# Substitutions in a minibinder against a Sphingomonadales copper-binding protein

The starting design is a helical minibinder of 76 residues, set against a copper-binding protein from Sphingomonadales.

Starting design: QSEEEFKREFLERAEDTLKEYGVEDPEEFARDFYEYIIEGIPFNPEQYRENAKGMSEKEKKAAKAAEKIILEFLSQ

Target: MNARTIEIDMKNFAFVPATITLQRGAPYRLRFVNTAGGGHNFVAKAFFEQATIDPASRSTINKGEVDLGGGESGDVRLVVNRIGTYDVHCSHFMHSIFGMKGKIVVR

The two are predicted to dock like this:
């Protein structure tokens, strides 16, 4: 059984989509793609802490963040264990002010 | 004016303004800001206002410099 792939684009100082809805217990492949020229990250510490992360995906996450230079991509395969709403943002200077925020809704 | 010439002029002028306002690493912010306003999607003022709540003093300086950069380019 293949995991559902959800693509998360980092562009125009936004996460696209800005809201991601996941089902608890289902397997997912989160594919992060930075199509911008500059670096961005996806800071989701609480979300990643509660998920079961595929060991092969661990190197893509550093301290609860997926950090990508311009044009880079990374995959995280996981199962989500806790229902809730998890805030995410880019922590580069001013990027969240520009609009680089989102949320993951687990239900 | 070529896209490369426009970008170079924008970055040079933006960097000067950012330095004037005391922004740390003005070259990096100028590149980000160029991407935001020139290559980005249309501005949403309600979303920006909500996102700007609780800005640090460093962020406030950068925001003021960014406003001046926009006004300078729109006045041409």
């Amino acid at each position: 059984m293949n995991a559902r792939t959800i693509e998360i684009d980092m562009k125009n100082f936004a996460f696209v989509p800005a809201t991601i809805t996941l089902q608890r217990g289902a397997p997912y492949r989160l594919r992060f793609v930075n199509t911008a020229g500059g670096g961005h990250n996806f800071v989701a510490k609480a979300f990643f802490e509660q998920a079961t992360i595929d060991p092969a995906s661990r190197s893509t996450i550093n301290k609860g963040e997926v950090d990508l230079g311009g044009g880079e991509s990374g995959d995280v395969r996981l199962v989500v264990n806790r229902i809730g709403t998890y805030d995410v943002h880019c922590s580069h200077f001013m990027h969240s002010i520009f609009g680089m925020k989102g949320k993951i809704v687990v239900r | 004016q070529s896209e490369e010439e426009f970008k170079r002029e924008f970055l040079e002028r933006a960097e000067d303004t950012l330095k004037e306002y005391g922004v740390e690493d003005p070259e990096e912010f100028a590149r980000d800001f160029y991407e935001y306003i020139i290559e980005g999607i249309p501005f949403n003022p309600e979303q920006y206002r909500e996102n700007a709540k609780g800005m640090s003093e460093k962020e406030k300086k950068a925001a003021k410099a960014a406003e001046k950069i926009i006004l300078e380019f729109l006045s041409q």

On the binder's second helix, F29 lies against target F93, M94 and F98. Binder D32, E35 and Y36 gather around target F13, with D32 also hydrogen-bonding to target H95. From the third helix, Y48 and N51 meet target I97, while the fourth helix covers target F93 and M94. All structures and outcomes here come from computed predictions, not measurements.

## D32N, Y36R and A63P

Problem: How do D32N, Y36R and A63P rate as a modification to binding?

Solution: Very harmful, by prediction. In the parent, the best design so far, binder D32 bonds to target H95, Y36 meets target F13 and F98, and A63 grazes target M94. The variant cannot be placed reliably. Proline may disrupt the fourth helix, and arginine may suit the aromatic patch poorly, but their effects cannot be separated.

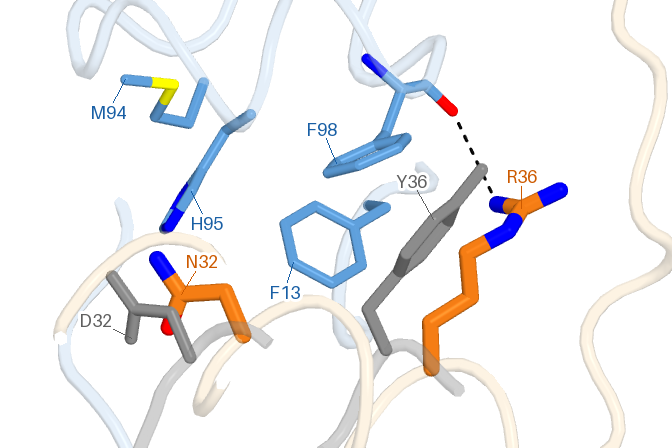
D32N and Y36R, with old side chains gray, new ones orange, and target F13, M94, H95 and F98 blue. Dashes in these pictures mark polar contacts in a single prediction; some don't hold up in repeat predictions, and the text doesn't count them.

## F29K, Y36M and Y48F

Problem: Which label fits F29K, Y36M and Y48F: beneficial, detrimental or neutral?

Solution: Beneficial, as modelled, and this becomes the parent. The binder shifts. Its K29 keeps only target F93, flexible M36 reaches target M94 and H95 as well as F13 and F98, and F48 adds target F98 to I97. Binder E39 gains a hydrogen bond to target N12, while D32 loses its bond to target H95. No single substitution can take the credit.

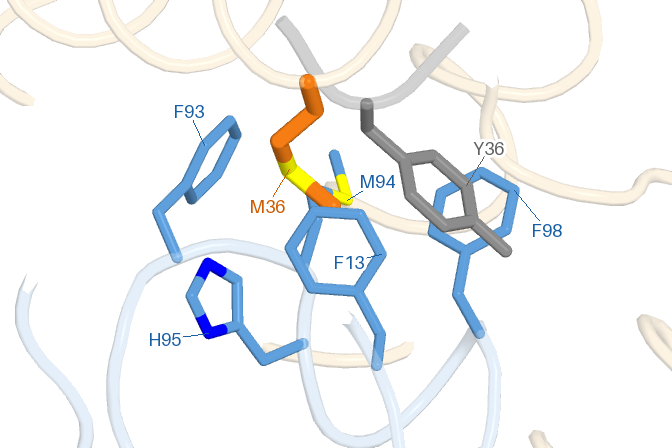
Y36M near target F13, M94, H95 and F98, with the old binder laid onto the new pose.

## M36Y, F48Y and M55K

Problem: Do M36Y, F48Y and M55K make the binder stick better?

Solution: No, predicted binding is far worse. The parent's M36, F48 and M55 lie along a largely nonpolar surface that includes target F13, I97 and F98. All three replacements add polar groups, but with no dependable model of the complex, the cause stays open.

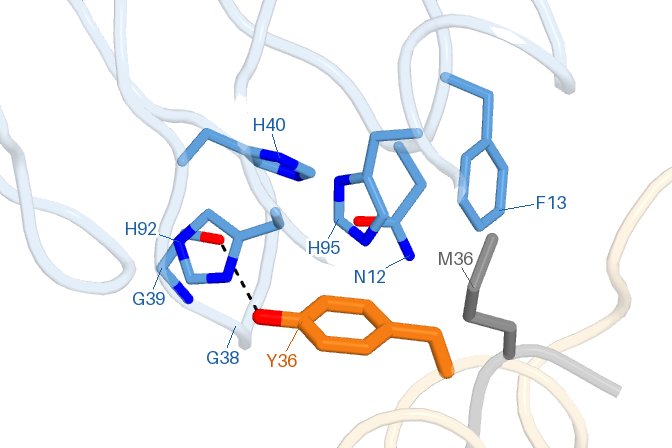
M36Y with target N12, F13, H40, H92 and H95.

## M36Y

Problem: How does M36Y rate on its own?

Solution: Very harmful, by prediction. Binder M36 fits among target F13, M94, H95 and F98, whereas the tyrosine variant finds no convincing placement. This substitution alone is enough to upset this parent, perhaps because its particular arrangement accommodates a flexible chain better than a rigid ring.

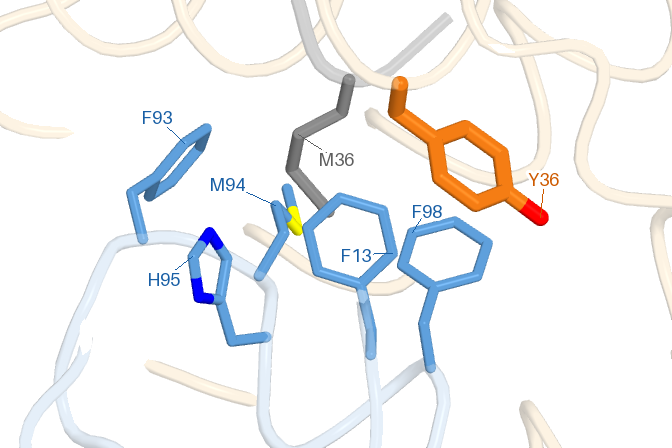
M36Y near target F13, M94, H95 and F98, with the variant laid onto the parent's pose.

## D32I, M36Y and F48Y

Problem: Are D32I, M36Y and F48Y together beneficial, detrimental or neutral?

Solution: Strongly detrimental, as computed. In the parent, binder D32 only brushes target F93, while M36 and F48 share target F98. The variant's contacts are too uncertain to read. Making position 32 hydrophobic does not rescue a design carrying these two tyrosines.

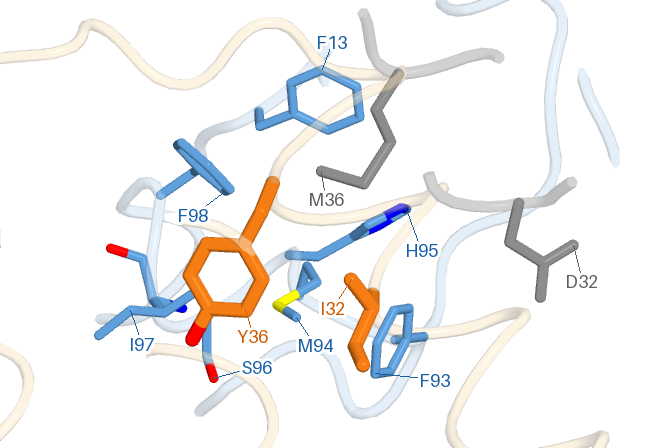
M36Y and D32I near target F13, F93, M94 and F98, with the variant laid onto the parent's pose.

## K29V, M36Y and M55K

Problem: Do K29V, M36Y and M55K help the binder hold the target?

Solution: Yes, predicted binding improves, and all three carry forward. Binder V29 keeps the contact with target F93, and Y36 rests on target F13 and F98, giving up M94 and H95. Like the methionine before it, K55 lies along target I97, but it also hydrogen-bonds to target S96.

The effect of Y36 therefore depends on context. The preceding M36Y designs all retain K29, which suggests that valine there helps accommodate it, though K29V is not tested alone.

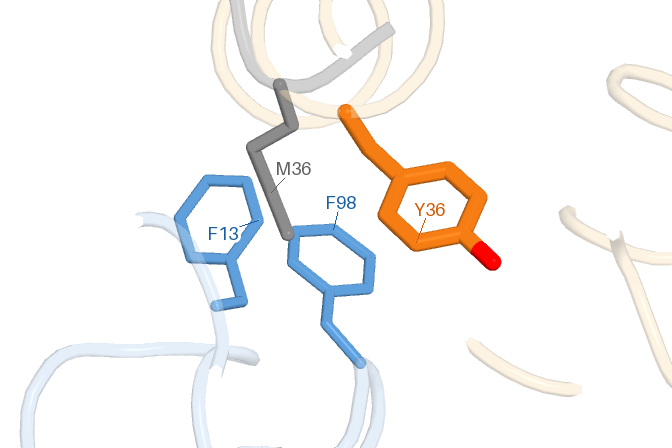
M36Y beside target F13 and F98, with the old binder laid onto the new pose.

## F48Y

Problem: How does F48Y rate as a change to binding?

Solution: Very harmful, by prediction. Either ring touches target I97 and F98, but with tyrosine, binder N51 loses its hydrogen bond to the backbone of target S96, and binder E39 and E59 lose their packing against target F13 and M94, respectively. The added hydroxyl may sit poorly in these nonpolar surroundings and nudge the interface.

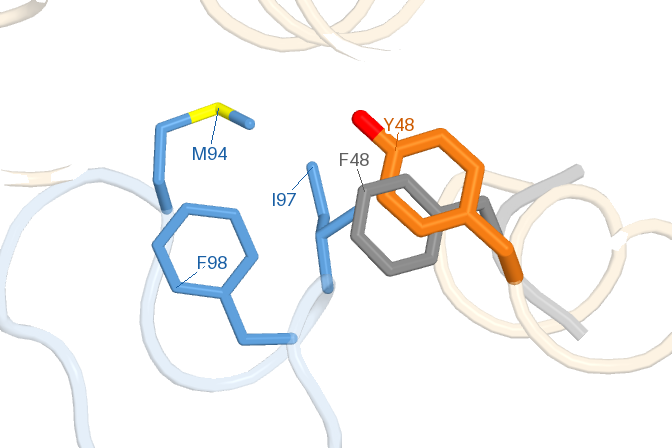
F48Y beside target M94, I97 and F98.

## K55M

Problem: Which label fits K55M: beneficial, detrimental or neutral?

Solution: Strongly detrimental, as modelled. Methionine still touches target S96, but lacks lysine's hydrogen bond to it and its contact with target I97. Nearby, binder N51 loses its bond to the S96 backbone, and binder A52 leaves I97. Lysine probably suits this loop position by combining a hydrocarbon stem with a tip that donates hydrogen bonds.

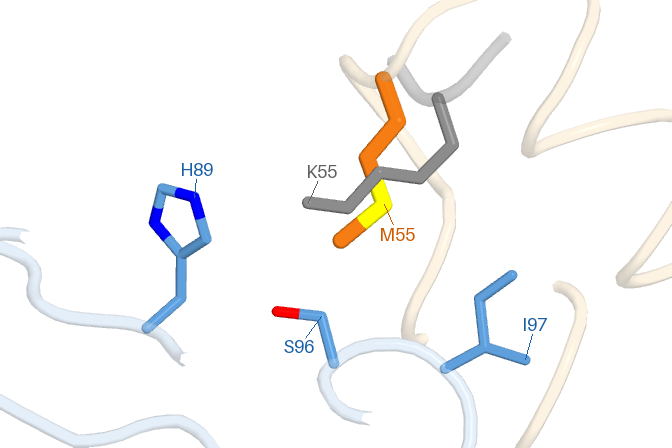
K55M with target H89, S96 and I97.

## D32E

Problem: Does D32E make the binder stick better?

Solution: No, predicted binding stays roughly level, and the parent is kept. Binder D32 only skims target F93 and F98, while the longer glutamate hydrogen-bonds to target H95. That bond may do little more than replace bonds to water.

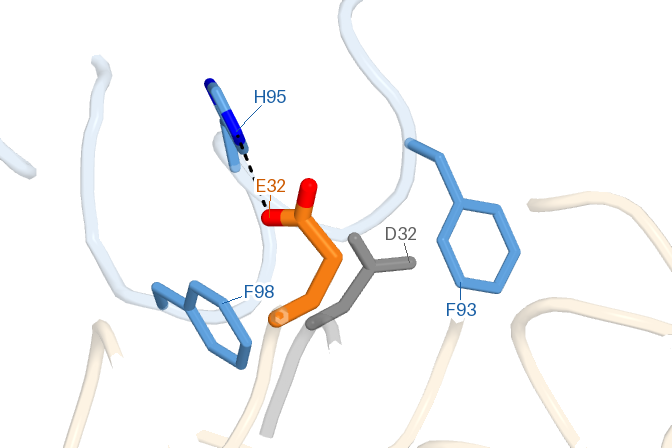
D32E near target F93, H95 and F98.

## F33L

Problem: How does F33L rate as a modification?

Solution: Beneficial, by prediction, and L33 joins the parent. Phenylalanine contacts target M94 and F98, while leucine keeps only F98. Binder D32 and E35 now reach target F13, and D32 bonds to target H95, although other contacts lapse, including binder E39 with F13. The smaller hydrophobic side chain may let the second helix settle more favorably.

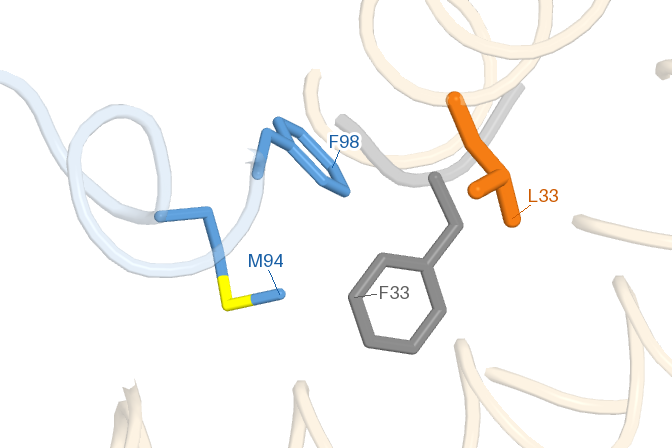
F33L beside target M94 and F98.

## Y36E

Problem: Is Y36E beneficial, detrimental or neutral?

Solution: Strongly detrimental, as computed. Tyrosine lies against target F13 and F98, but glutamate hardly reaches either, and binder K58 also leaves target F93. A carboxylate is costly to remove from water and probably makes a poor cover for these rings.

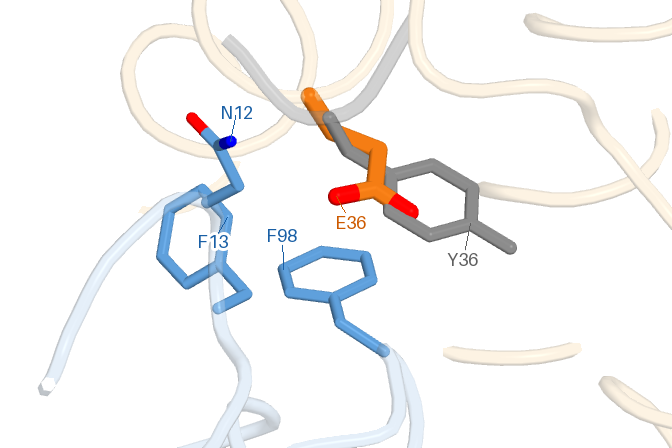
Y36E with target N12, F13 and F98.

## Y36L

Problem: Does Y36L tighten the binder's hold?

Solution: No, predicted binding is about the same, so Y36 stays. Leucine preserves the contacts with target F13 and F98, though binder E59 loses its bond to the backbone of target M94. Sufficient nonpolar bulk seems to matter more here than an aromatic ring or a hydroxyl.

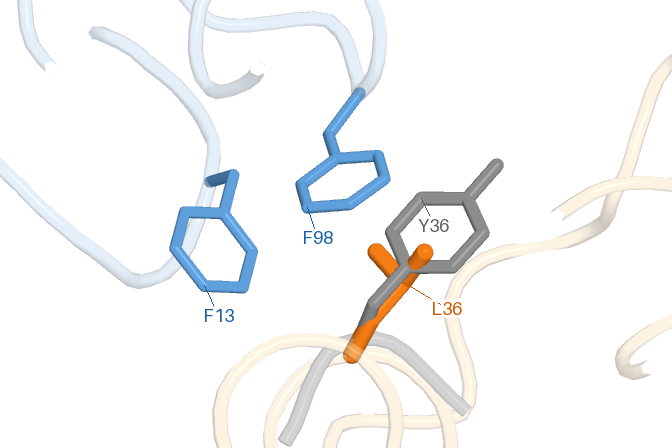
Y36L beside target F13 and F98.

## K55Y

Problem: How does K55Y rate for binding?

Solution: Very harmful, by prediction. Tyrosine, like lysine, bonds to target S96 and touches I97, so the local contacts do not explain the drop. Binder K58 loses target F93, and E59 loses its bond to the target M94 backbone. The ring's bulk or the missing positive charge may be responsible.

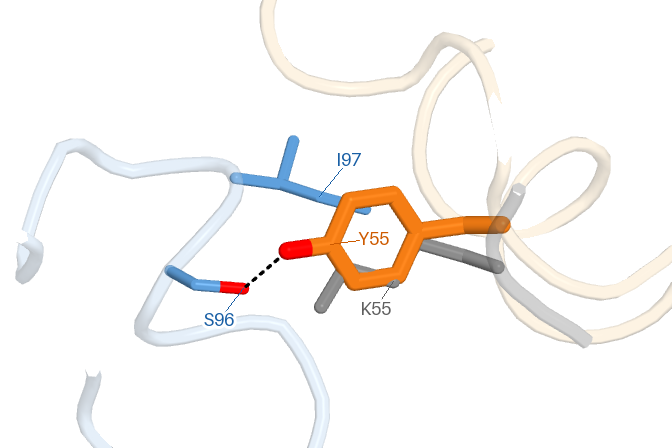
K55Y beside target S96 and I97.

## Y36G, F48L and N51H

Problem: Which label fits Y36G, F48L and N51H: beneficial, detrimental or neutral?

Solution: Strongly detrimental, as modelled. In the parent, Y36 and F48 together cover target F13, I97 and F98, and N51 hydrogen-bonds to target K101 and the I97 backbone. No trustworthy arrangement emerges for the variant. Glycine removes a side chain and can loosen a helix, leucine offers less surface, and histidine changes the bonding geometry, so any of them could contribute.

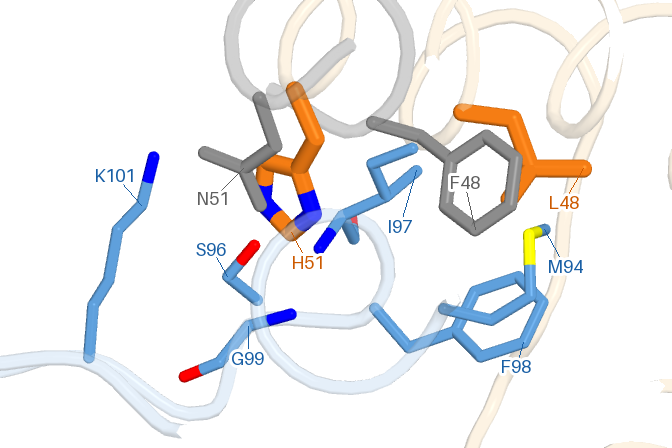
N51H and F48L near target S96, I97, F98 and K101.

## Y36V, K58L and E59Y

Problem: Do Y36V, K58L and E59Y make the binder stick better?

Solution: No, predicted binding is far worse. Binder V36 still meets target F13 and F98, but L58 loses lysine's contact with target F93. Binder Y59 keeps F93 and trades glutamate's bond to the target M94 backbone for bonds to S96 and the I97 backbone. Despite gains elsewhere, binder D32 and E35 leave F13, and L33 leaves F98. Those losses may outweigh the new bonds, though no one substitution can be blamed.

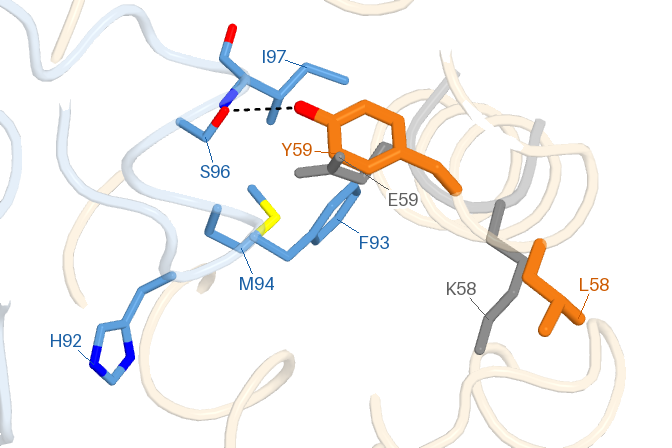
E59Y and K58L with target F93, M94, S96 and I97.

## K58E

Problem: Is K58E beneficial, detrimental or neutral?

Solution: Neutral, as computed, and the parent keeps K58. Both side chains lean on target F93. Tolerance of the reversed charge suggests that this contact relies on their hydrocarbon stems.

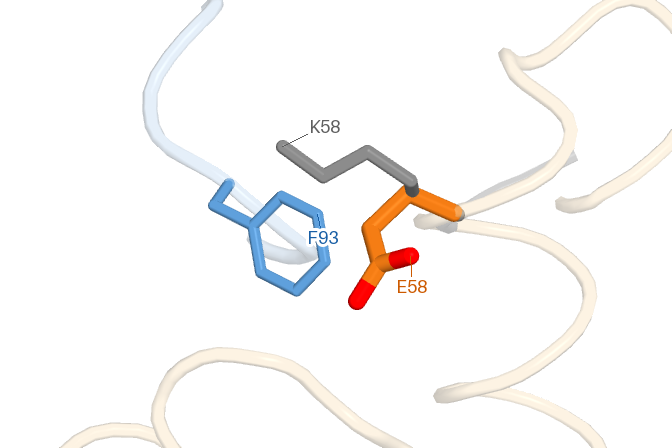
K58E beside target F93.

## D32L

Problem: Does D32L help the binder hold the target?

Solution: Yes, predicted binding improves, and L32 is kept. Aspartate touches target F13 and bonds to H95. Leucine gives up that bond and nestles among target F13, F93, M94 and F98. Covering this hydrophobic cluster is probably worth more than the polar contact, consistent with the level result for D32E.

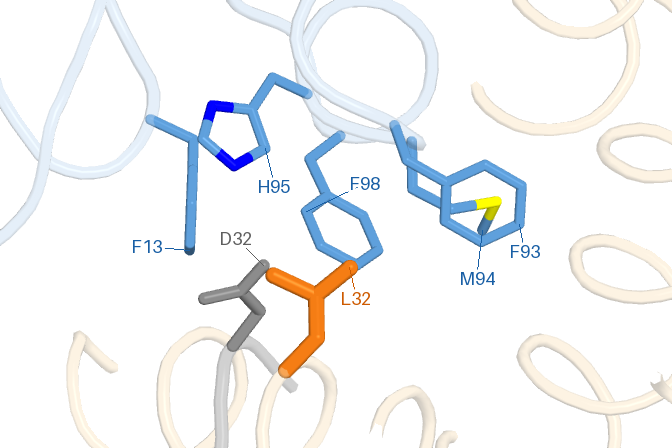
D32L among target F13, F93, M94, H95 and F98.

## What this target wants from a binder

The best design overall carries F29V, D32L, F33L, Y48F and M55K relative to the start. Its predicted binding is far better, and its interface is modelled with confidence.

Final design: QSEEEFKREFLERAEDTLKEYGVEDPEEVARLLYEYIIEGIPFNPEQFRENAKGKSEKEKKAAKAAEKIILEFLSQ

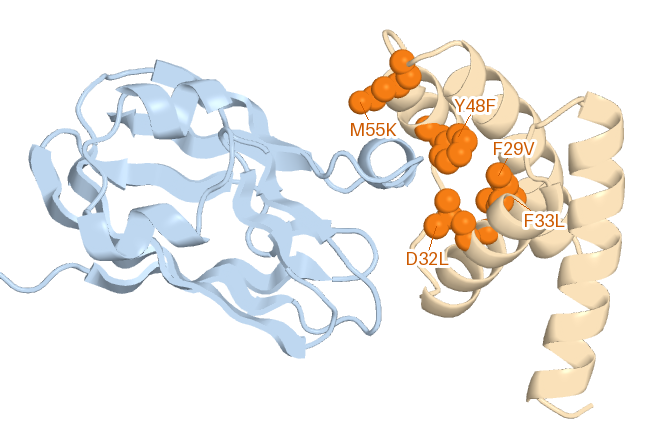
The whole final complex, with the target pale blue, the binder pale orange, and side chains that differ from the start as orange spheres.

The predictions favor nonpolar cover for target F13, F93, M94, I97 and F98. On the binder, that means leucine at 32 and 33, tyrosine or leucine at 36, and phenylalanine at 48, with A52, A62 and A63 adding close contacts. Around this core, the favored design keeps hydrogen bonds from binder K55 to target S96, from N51 to target K101 and the I97 backbone, and from E59 to the target M94 backbone. Binder position 58 accepts lysine or glutamate.

The predictions disfavor glutamate at binder position 36, tyrosine at 48, methionine or tyrosine in place of K55, and Y36 paired with K29. They do not reward every added hydrogen bond, and they can reverse a substitution's effect when other positions change, so each side chain is best judged within the design that carries it.